The starting design was a 124-residue nanobody directed against small ribosomal subunit protein uS8 from Lactococcus lactis subsp. cremoris. It sat across a patch of strands and adjoining loops, using all three CDRs and a little of the framework. All structures and binding effects described here were computed, not measured, and may be mistaken.

Target sequence: MVMTDPIADFLTRIRNGNMRKFDVVEAPASKIKRQIAEILKAEGYVKDVEYVEDNKQGVIRVFLKYGKNGEKVITNLKRISKPGLRVYVKSDDVPKVLNGLGTAIISTSTGVVTDKVARQTNVGGEVIAYIW

Starting nanobody: EVQLVESGGGLVKPGGSLRLSCAASGFTVSDHLMAWFRQAPGKEREFVSAISNSVRTGYADSVKGRFTISRDNAKNSLYLQMNSLRAEDTAVYYCAAEDEDDEVTNGEIQFAYWGQGTLVTVSS

Predicted starting complex, target first:
């Protein structure tokens, strides 16, 4: 079976694991998935990320984060730009998710960044996902 | 059945304070993104504030520093403390809850559940 949206697959694994309150989720590694995972860690949505060599493309492990009462730290993850309907924004139109409560992940010519970084560096790009 | 019921609205002088409450039933507020919106007469409904299940918060620029969103998980309730009220804060205030449906319309998060609203009037 051919994977038509590997980014959506990655985000879905995280969302499903989060809903089921798993400690860790795994996905096949790629450069863009690594960049997304680092954003999730840096923004405090996940506890940690780990890259495991497997003599192929590697595996990303994402260690999910919960509050002391079991609250999900990630409320939701939404895929925005899709292979069938791409979403691009200019630097002036970079979205704010709930006035900064959440994060937009933007793929730019210089890499994958948050909406905050995209505004600070005055770049636009493809809106990959919203996280909140 | 999900229900959201707002209370605490009323008439207040400029500079005054009010505390709005939203009692939720049929779901747990700590598991959902909760928000306040408002609609002034003749205007479109606008975002006021939101709080996530991990207690991250967001505020519209017009209310930042004056309004505080909070929740009480034991009472399954959402609150909006409104201080330093101005005439332009006059509106019907709505409590809203995000559904975990995966739809985002026009780049905006959809809120599936809404209360009936509580009127806040700020007048001399």
């Amino acid at each position: 079976m051919v994977m038509t949206d590997p980014i959506a697959d990655f985000l879905t694994r995280i969302r499903n694991g989060n809903m089921r309150k798993f400690d860790v989720v795994e996905a096949p590694a790629s450069k863009i998935k690594r960049q997304i995972a680092e954003i999730l860690k840096a923004e405090g949505y996940v506890k940690d990320v780990e890259y495991v060599e497997d003599n192929k493309q590697g595996v990303i492990r994402v260690f999910l984060k919960y509050g002391k009462n079991g609250e999900k730290v990630i409320t939701n993850l939404k895929r925005i730009s899709k292979p069938g309907l791409r979403v691009y924004v200019k630097s002036d139109d970079v979205p704010k998710v709930l006035n900064g409560l959440g994060t937009a992940i933007i793929s730019t010519s210089t890499g994958v960044v948050t909406d905050k970084v995209a505004r600070q560096t005055n770049v636009g790009g493809e809106v990959i996902a919203y996280i909140w | 059945e999900v229900q959201l019921v707002e209370s605490g609205g009323g008439l207040v002088k400029p500079g005054g304070s009010l505390r709005l409450s939203c009692a939720a039933s049929g779901f747990t507020v700590s598991d959902h993104l909760m928000a306040w919106f408002r609609q002034a007469p003749g205007k479109e409904r606008e975002f006021v504030s939101a709080i996530s299940n991990s207690v991250r918060t967001g505020y519209a620029d017009s209310v930042k520093g004056r309004f505080t969103i909070s929740r009480d998980n034991a009472k399954n309730s959402l609150y909006l403390q409104m201080n330093s009220l101005r005439a332009e804060d006059t509106a019907v205030y709505y409590c809203a809850a995000e559904d975990e449906d995966d739809e985002v319309t026009n780049g905006e998060i959809q809120f599936a559940y809404w209360g009936q609203g509580t009127l806040v009037t700020v007048s001399s």

Residues are numbered sequentially along each chain, without an antibody numbering scheme. The nanobody's Leu33, Phe47, Ile109 and Phe111 gathered around target Leu98, with Leu33 and Ile109 also reaching target Trp132. CDR2 hydrogen-bonded along the target stretch from Lys72 to Thr75. CDR3 lay over target Lys78, Ile80 and Tyr130 and formed salt bridges with target Arg15 and Lys72. Each mutant was compared with the reference, meaning the best design up to that point.

## G58Y

G58Y, in CDR2, ranked far lower than the starting design. Gly58 had only grazed target Leu98, Asn99 and Leu101, and with tyrosine there the nanobody could not be placed reliably. That left no new contacts to inspect, but a plausible reading is that the ring had no room so close to the target loop. Glycine stayed.

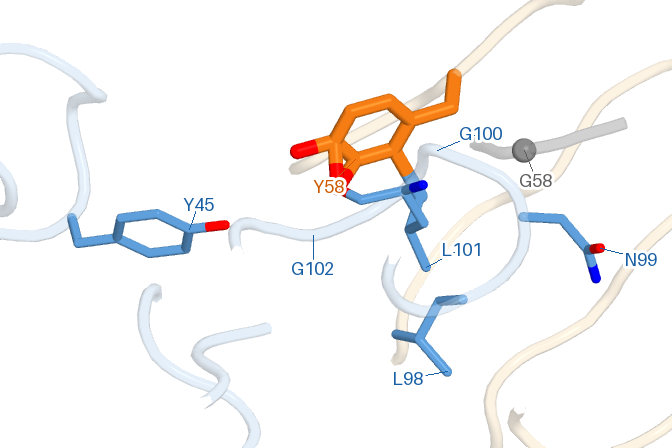
G58Y near target Leu98, Asn99 and Leu101, with the old residue in gray, the new side chain in orange and target residues in blue. Here and below, any dashes link polar atoms that lie close in one sampled model; the discussion ignores those that don't recur across predictions.

## D102F

The CDR3 mutation D102F left the ranking about where it was. Asp102 had formed a salt bridge with target Arg15 and a backbone hydrogen bond to target Lys78, and phenylalanine kept only the latter. Nearby, the backbone of nanobody Glu100 picked up bonds to those same target residues, while some CDR2 hydrogen bonds rearranged. The salt bridge therefore looked dispensable, or at least replaceable. The mutation was not kept.

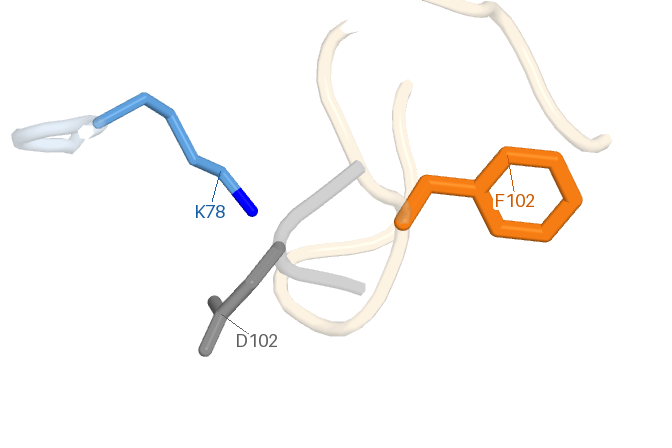
D102F beside target Lys78, with the old nanobody superimposed on the new pose.

## N53S

With N53S in CDR2, the design ranked far higher. Asn53 had rested against target Thr75, hydrogen-bonding to it and to the backbone of target Lys72. Serine preserved all of this and added a bond from its own backbone to Thr75. The shorter side chain probably let the main chain settle against the start of the target strand while still offering a polar group. This mutant became the reference.

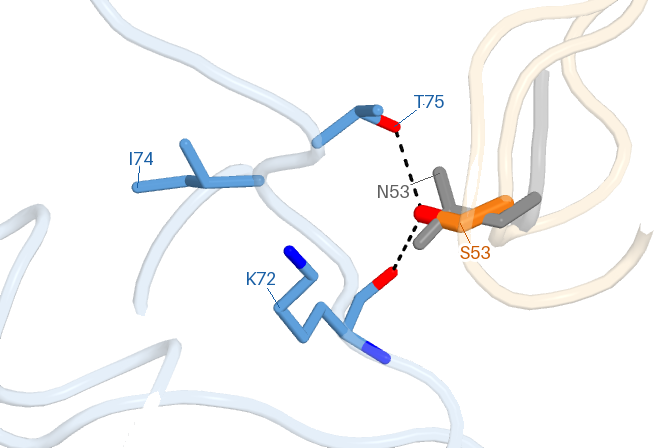
N53S with target Lys72, Ile74 and Thr75.

## E100A

E100A, in CDR3, ranked level with the new reference. Glu100 had touched target Met19 and paired with the charge of target Lys72; alanine gave up both and made a backbone hydrogen bond to target Asn76. Among other shifts, nanobody Tyr59 gained a backbone bond to target Asn99, and nanobody Val104 traded target Tyr130 for Arg79. Exposed salt bridges often contribute little because water competes for the charges, which may have applied here. Glu100 was retained.

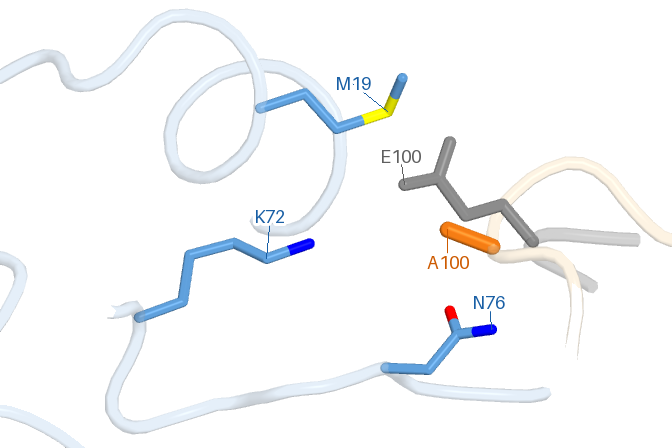
E100A with target Met19, Lys72 and Asn76.

## S52Y+E98I

The double mutant S52Y+E98I ranked far lower and was dropped. In the reference, Ser52 of CDR2 lay against target Leu101, while Glu98 of CDR3 hydrogen-bonded to target Asn76 and touched target Trp132. The mutant gave no trustworthy pose. Tyrosine may have crowded a site suited to a small residue, or the branched isoleucine may have disturbed CDR3, but the two effects could not be separated.

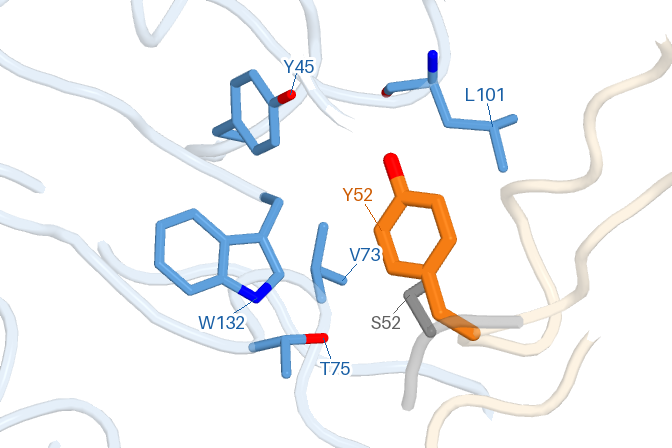
S52Y among target Tyr45, Val73, Thr75, Leu101 and Trp132.

## I109V

Trimming CDR3 with I109V made no appreciable difference to the rank. Valine reached target Leu98 and Trp132 just as isoleucine had, and only a few contacts appeared elsewhere, including the backbone bond from nanobody Tyr59 to target Asn99. A slightly smaller branched hydrophobe apparently covered this patch adequately. The reference kept Ile109.

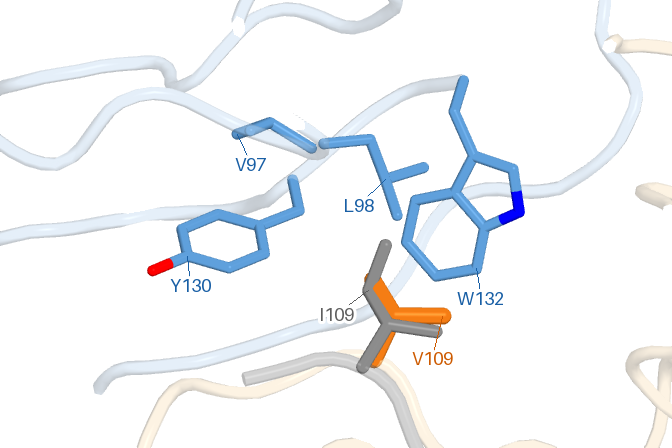
I109V with target Val97, Leu98, Tyr130 and Trp132.

## S53N+T57K

S53N+T57K, which restored the original asparagine and put a lysine into CDR2, ranked far lower. Asn53 still touched and hydrogen-bonded to target Thr75, but lacked serine's backbone bond to that residue and its bond to the backbone of target Lys72. Nanobody Ser54 also lost its bond to target Val73, and nanobody Arg56 no longer lay against target Leu101. Position 57 merely brushed Leu101 with either side chain.

Given the earlier result for N53S, the reversion was the likelier cause, although a contribution from the lysine could not be excluded. Neither mutation was kept.

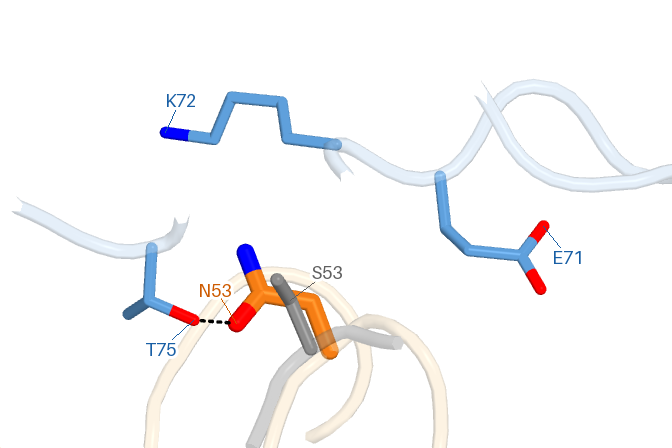
S53N with target Glu71, Lys72 and Thr75.

## E98T+D102G

Replacing two acidic CDR3 residues through E98T+D102G gave a mutant that ranked higher. Thr98 had no persistent target contact, giving up glutamate's hydrogen bond to Asn76 and its contact with Trp132. Asp102 by then only skimmed target Lys78, and glycine lay lightly against target Asn76, Lys78 and Trp132. Elsewhere, nanobody Val104 reached Trp132 and nanobody Tyr59 made its backbone bond to target Asn99.

These contacts did not readily explain the gain, especially as the Tyr59 bond had also appeared in neutral mutants. Less charge or a more pliable loop might have helped, and neither mutation could be credited alone. Both went into the reference.

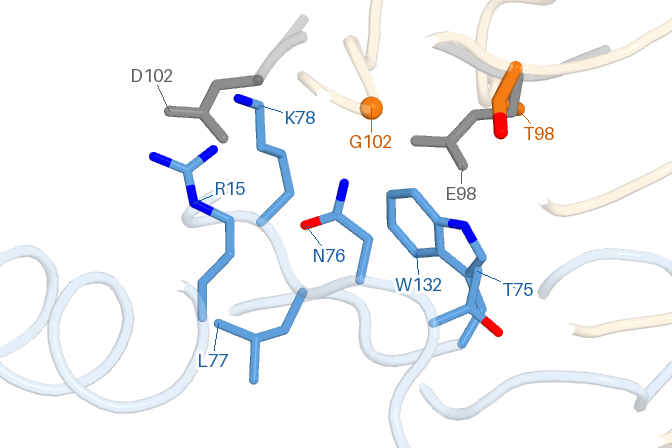
E98T+D102G with target Arg15, Asn76, Lys78 and Trp132.

## G107L

G107L, further along CDR3, ranked higher than that reference. Gly107 had held target Tyr130 through a backbone hydrogen bond alone. Leucine kept the bond and laid its side chain against the tyrosine, in a part of the target that also presents Ile80, Val87, Val89 and Val127. Covering some of this nonpolar surface at no cost to the hydrogen bond was the likely benefit. Leu107 was carried forward.

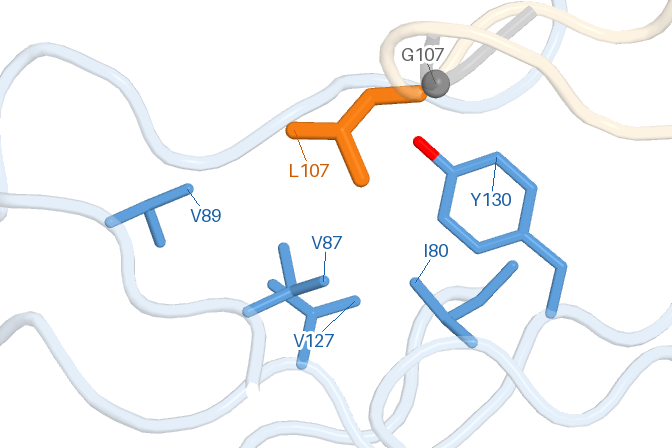
G107L with target Tyr130, Ile80, Val87, Val89 and Val127.

## L33F+Y59M

The pair L33F+Y59M, spanning CDR1 and CDR2, ranked lower. Phe33 met the same target residues as leucine had, namely Leu98, Leu101 and Trp132, whereas Met59 lost the backbone bond to target Asn99. Nanobody Phe47 came away from Leu98 and nanobody Ser52 from Leu101, and Ser54 lost its bond to target Val73. New polar contacts with target Lys72 and Tyr45 seemingly did not compensate. The larger ring may have propped the hydrophobic center open, but the change at position 59 could equally have been responsible. The reference stood.

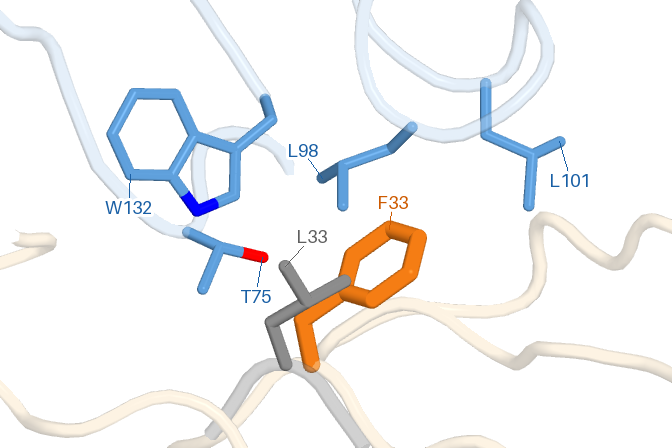
L33F with target Thr75, Leu98, Leu101 and Trp132.

## T57N

The rank held roughly steady with T57N in CDR2. Like threonine, asparagine made only glancing contact with target Leu101. Nanobody Ser53 gained contact with target Lys72 and nanobody Gly102 a backbone bond to target Lys78, while the bond from Ser54 to target Val73 disappeared. Position 57 seemed too peripheral for an exchange of small polar residues to matter, and threonine remained.

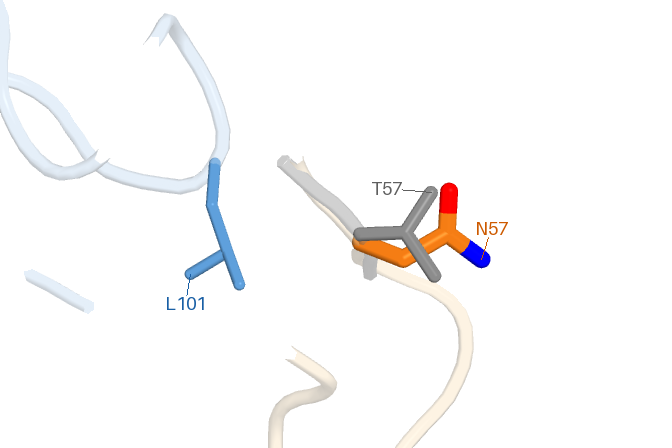
T57N beside target Leu101.

## S52A

S52A, also in CDR2, ranked about the same as the reference. Alanine kept serine's contact with target Leu101 and made a backbone hydrogen bond to target Thr75. Its neighbor Ser53 lost its hydrogen bonds to target Lys72 and Thr75, but nanobody Asp31 formed a salt bridge with Lys72 and nanobody Ser54 a backbone bond to target Glu71. The loop appeared to have found a comparable arrangement, suggesting that the hydroxyl at position 52 was not essential. The mutation was not adopted.

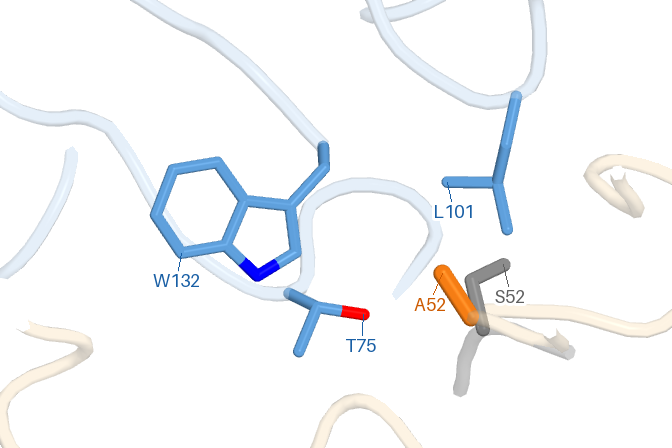
S52A with target Thr75, Leu101 and Trp132.

## L107N

Introducing L107N into CDR3 moved the design lower in the ranking. The backbone bond to target Tyr130 survived, but leucine's side-chain contact with that residue was gone. Asparagine is close to leucine in size yet polar, so the result supported the idea that this position gained from nonpolar contact, which neither glycine nor asparagine supplied. Leucine stayed.

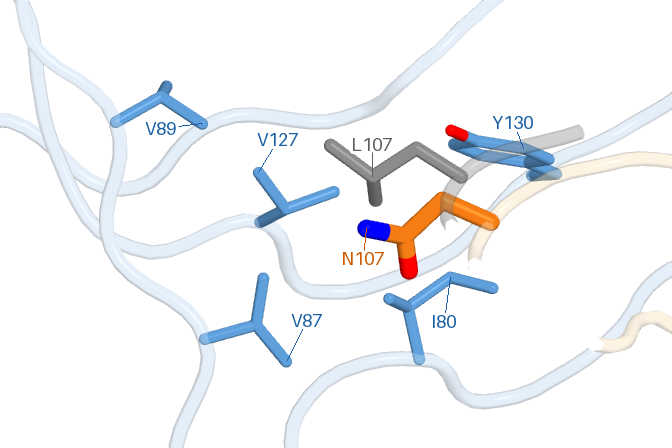
L107N with target Tyr130, Ile80, Val87, Val89 and Val127.

## L33V

The CDR1 mutant L33V ranked on a par with the reference. Valine stayed against target Leu98 and Trp132 and exchanged target Leu101 for Thr75, while nanobody Ser54 let go of target Val73. A smaller aliphatic residue thus seemed sufficient here, and the Ser54 contacts did not look critical. Leu33 was retained.

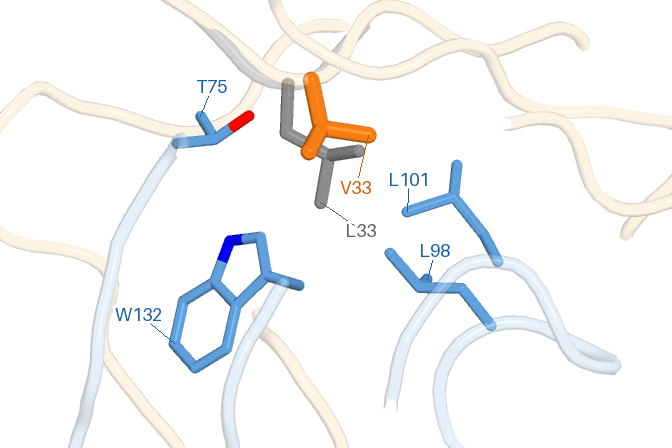
L33V with target Thr75, Leu98, Leu101 and Trp132.

## I109P

With I109P in CDR3, the nanobody ranked far lower. Proline still touched target Leu98 and Trp132, so its own contacts did not explain the drop. The losses lay elsewhere: nanobody Leu33 and Ser52 parted from target Leu101, and nanobody Phe47 from Leu98, although new contacts formed with target Met19, Tyr45 and Lys72. Valine had been tolerated here, so proline's constrained backbone and missing amide hydrogen were likelier causes than its size, perhaps by changing how the nanobody sat. The reference was unchanged.

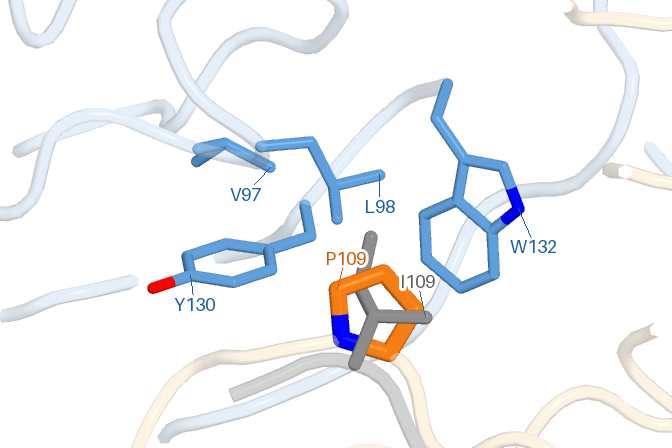
I109P with target Val97, Leu98, Tyr130 and Trp132.

## The resulting design and the target's preferences

The best design overall carried N53S+E98T+D102G+G107L. It ranked far higher than the starting nanobody, and its interface was predicted with confidence.

Final nanobody: EVQLVESGGGLVKPGGSLRLSCAASGFTVSDHLMAWFRQAPGKEREFVSAISSSVRTGYADSVKGRFTISRDNAKNSLYLQMNSLRAEDTAVYYCAATDEDGEVTNLEIQFAYWGQGTLVTVSS

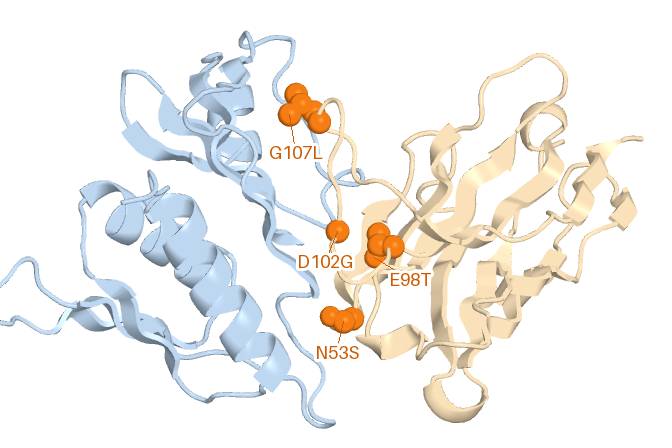
The whole final complex, with the target in pale blue, the nanobody in pale orange and the side chains that differ from the start as orange spheres.

The predictions favored a hydrophobic center in which nanobody Leu33, Phe47, Ile109 and Phe111 together covered target Leu98, Leu101 and Trp132. Aliphatic side chains suited positions 33 and 109, with valine serving about as well at either. They also favored extending this nonpolar cover onto the target strands, with nanobody Val104 against Lys78, Ile80, Tyr130 and Trp132, and a leucine at position 107 against Tyr130.

In CDR2, the preference was for small residues close to the target: serine at 53 to hydrogen-bond with target Lys72 and Thr75, serine or alanine at 52, and glycine at 58. The acidic side chains at CDR3 positions 100 and 102 appeared dispensable, and threonine at 98 together with glycine at 102 ranked above the original acids.

The substitutions to avoid, on these predictions, were tyrosine at 58, asparagine at 53 or 107, and proline at 109. S52Y+E98I and L33F+Y59M were also disfavored, though tested only as pairs. Overall, the predictions favored a binder that fitted small residues along the target's loops and covered its nonpolar surface while preserving the contacts around target Leu98 and Leu101.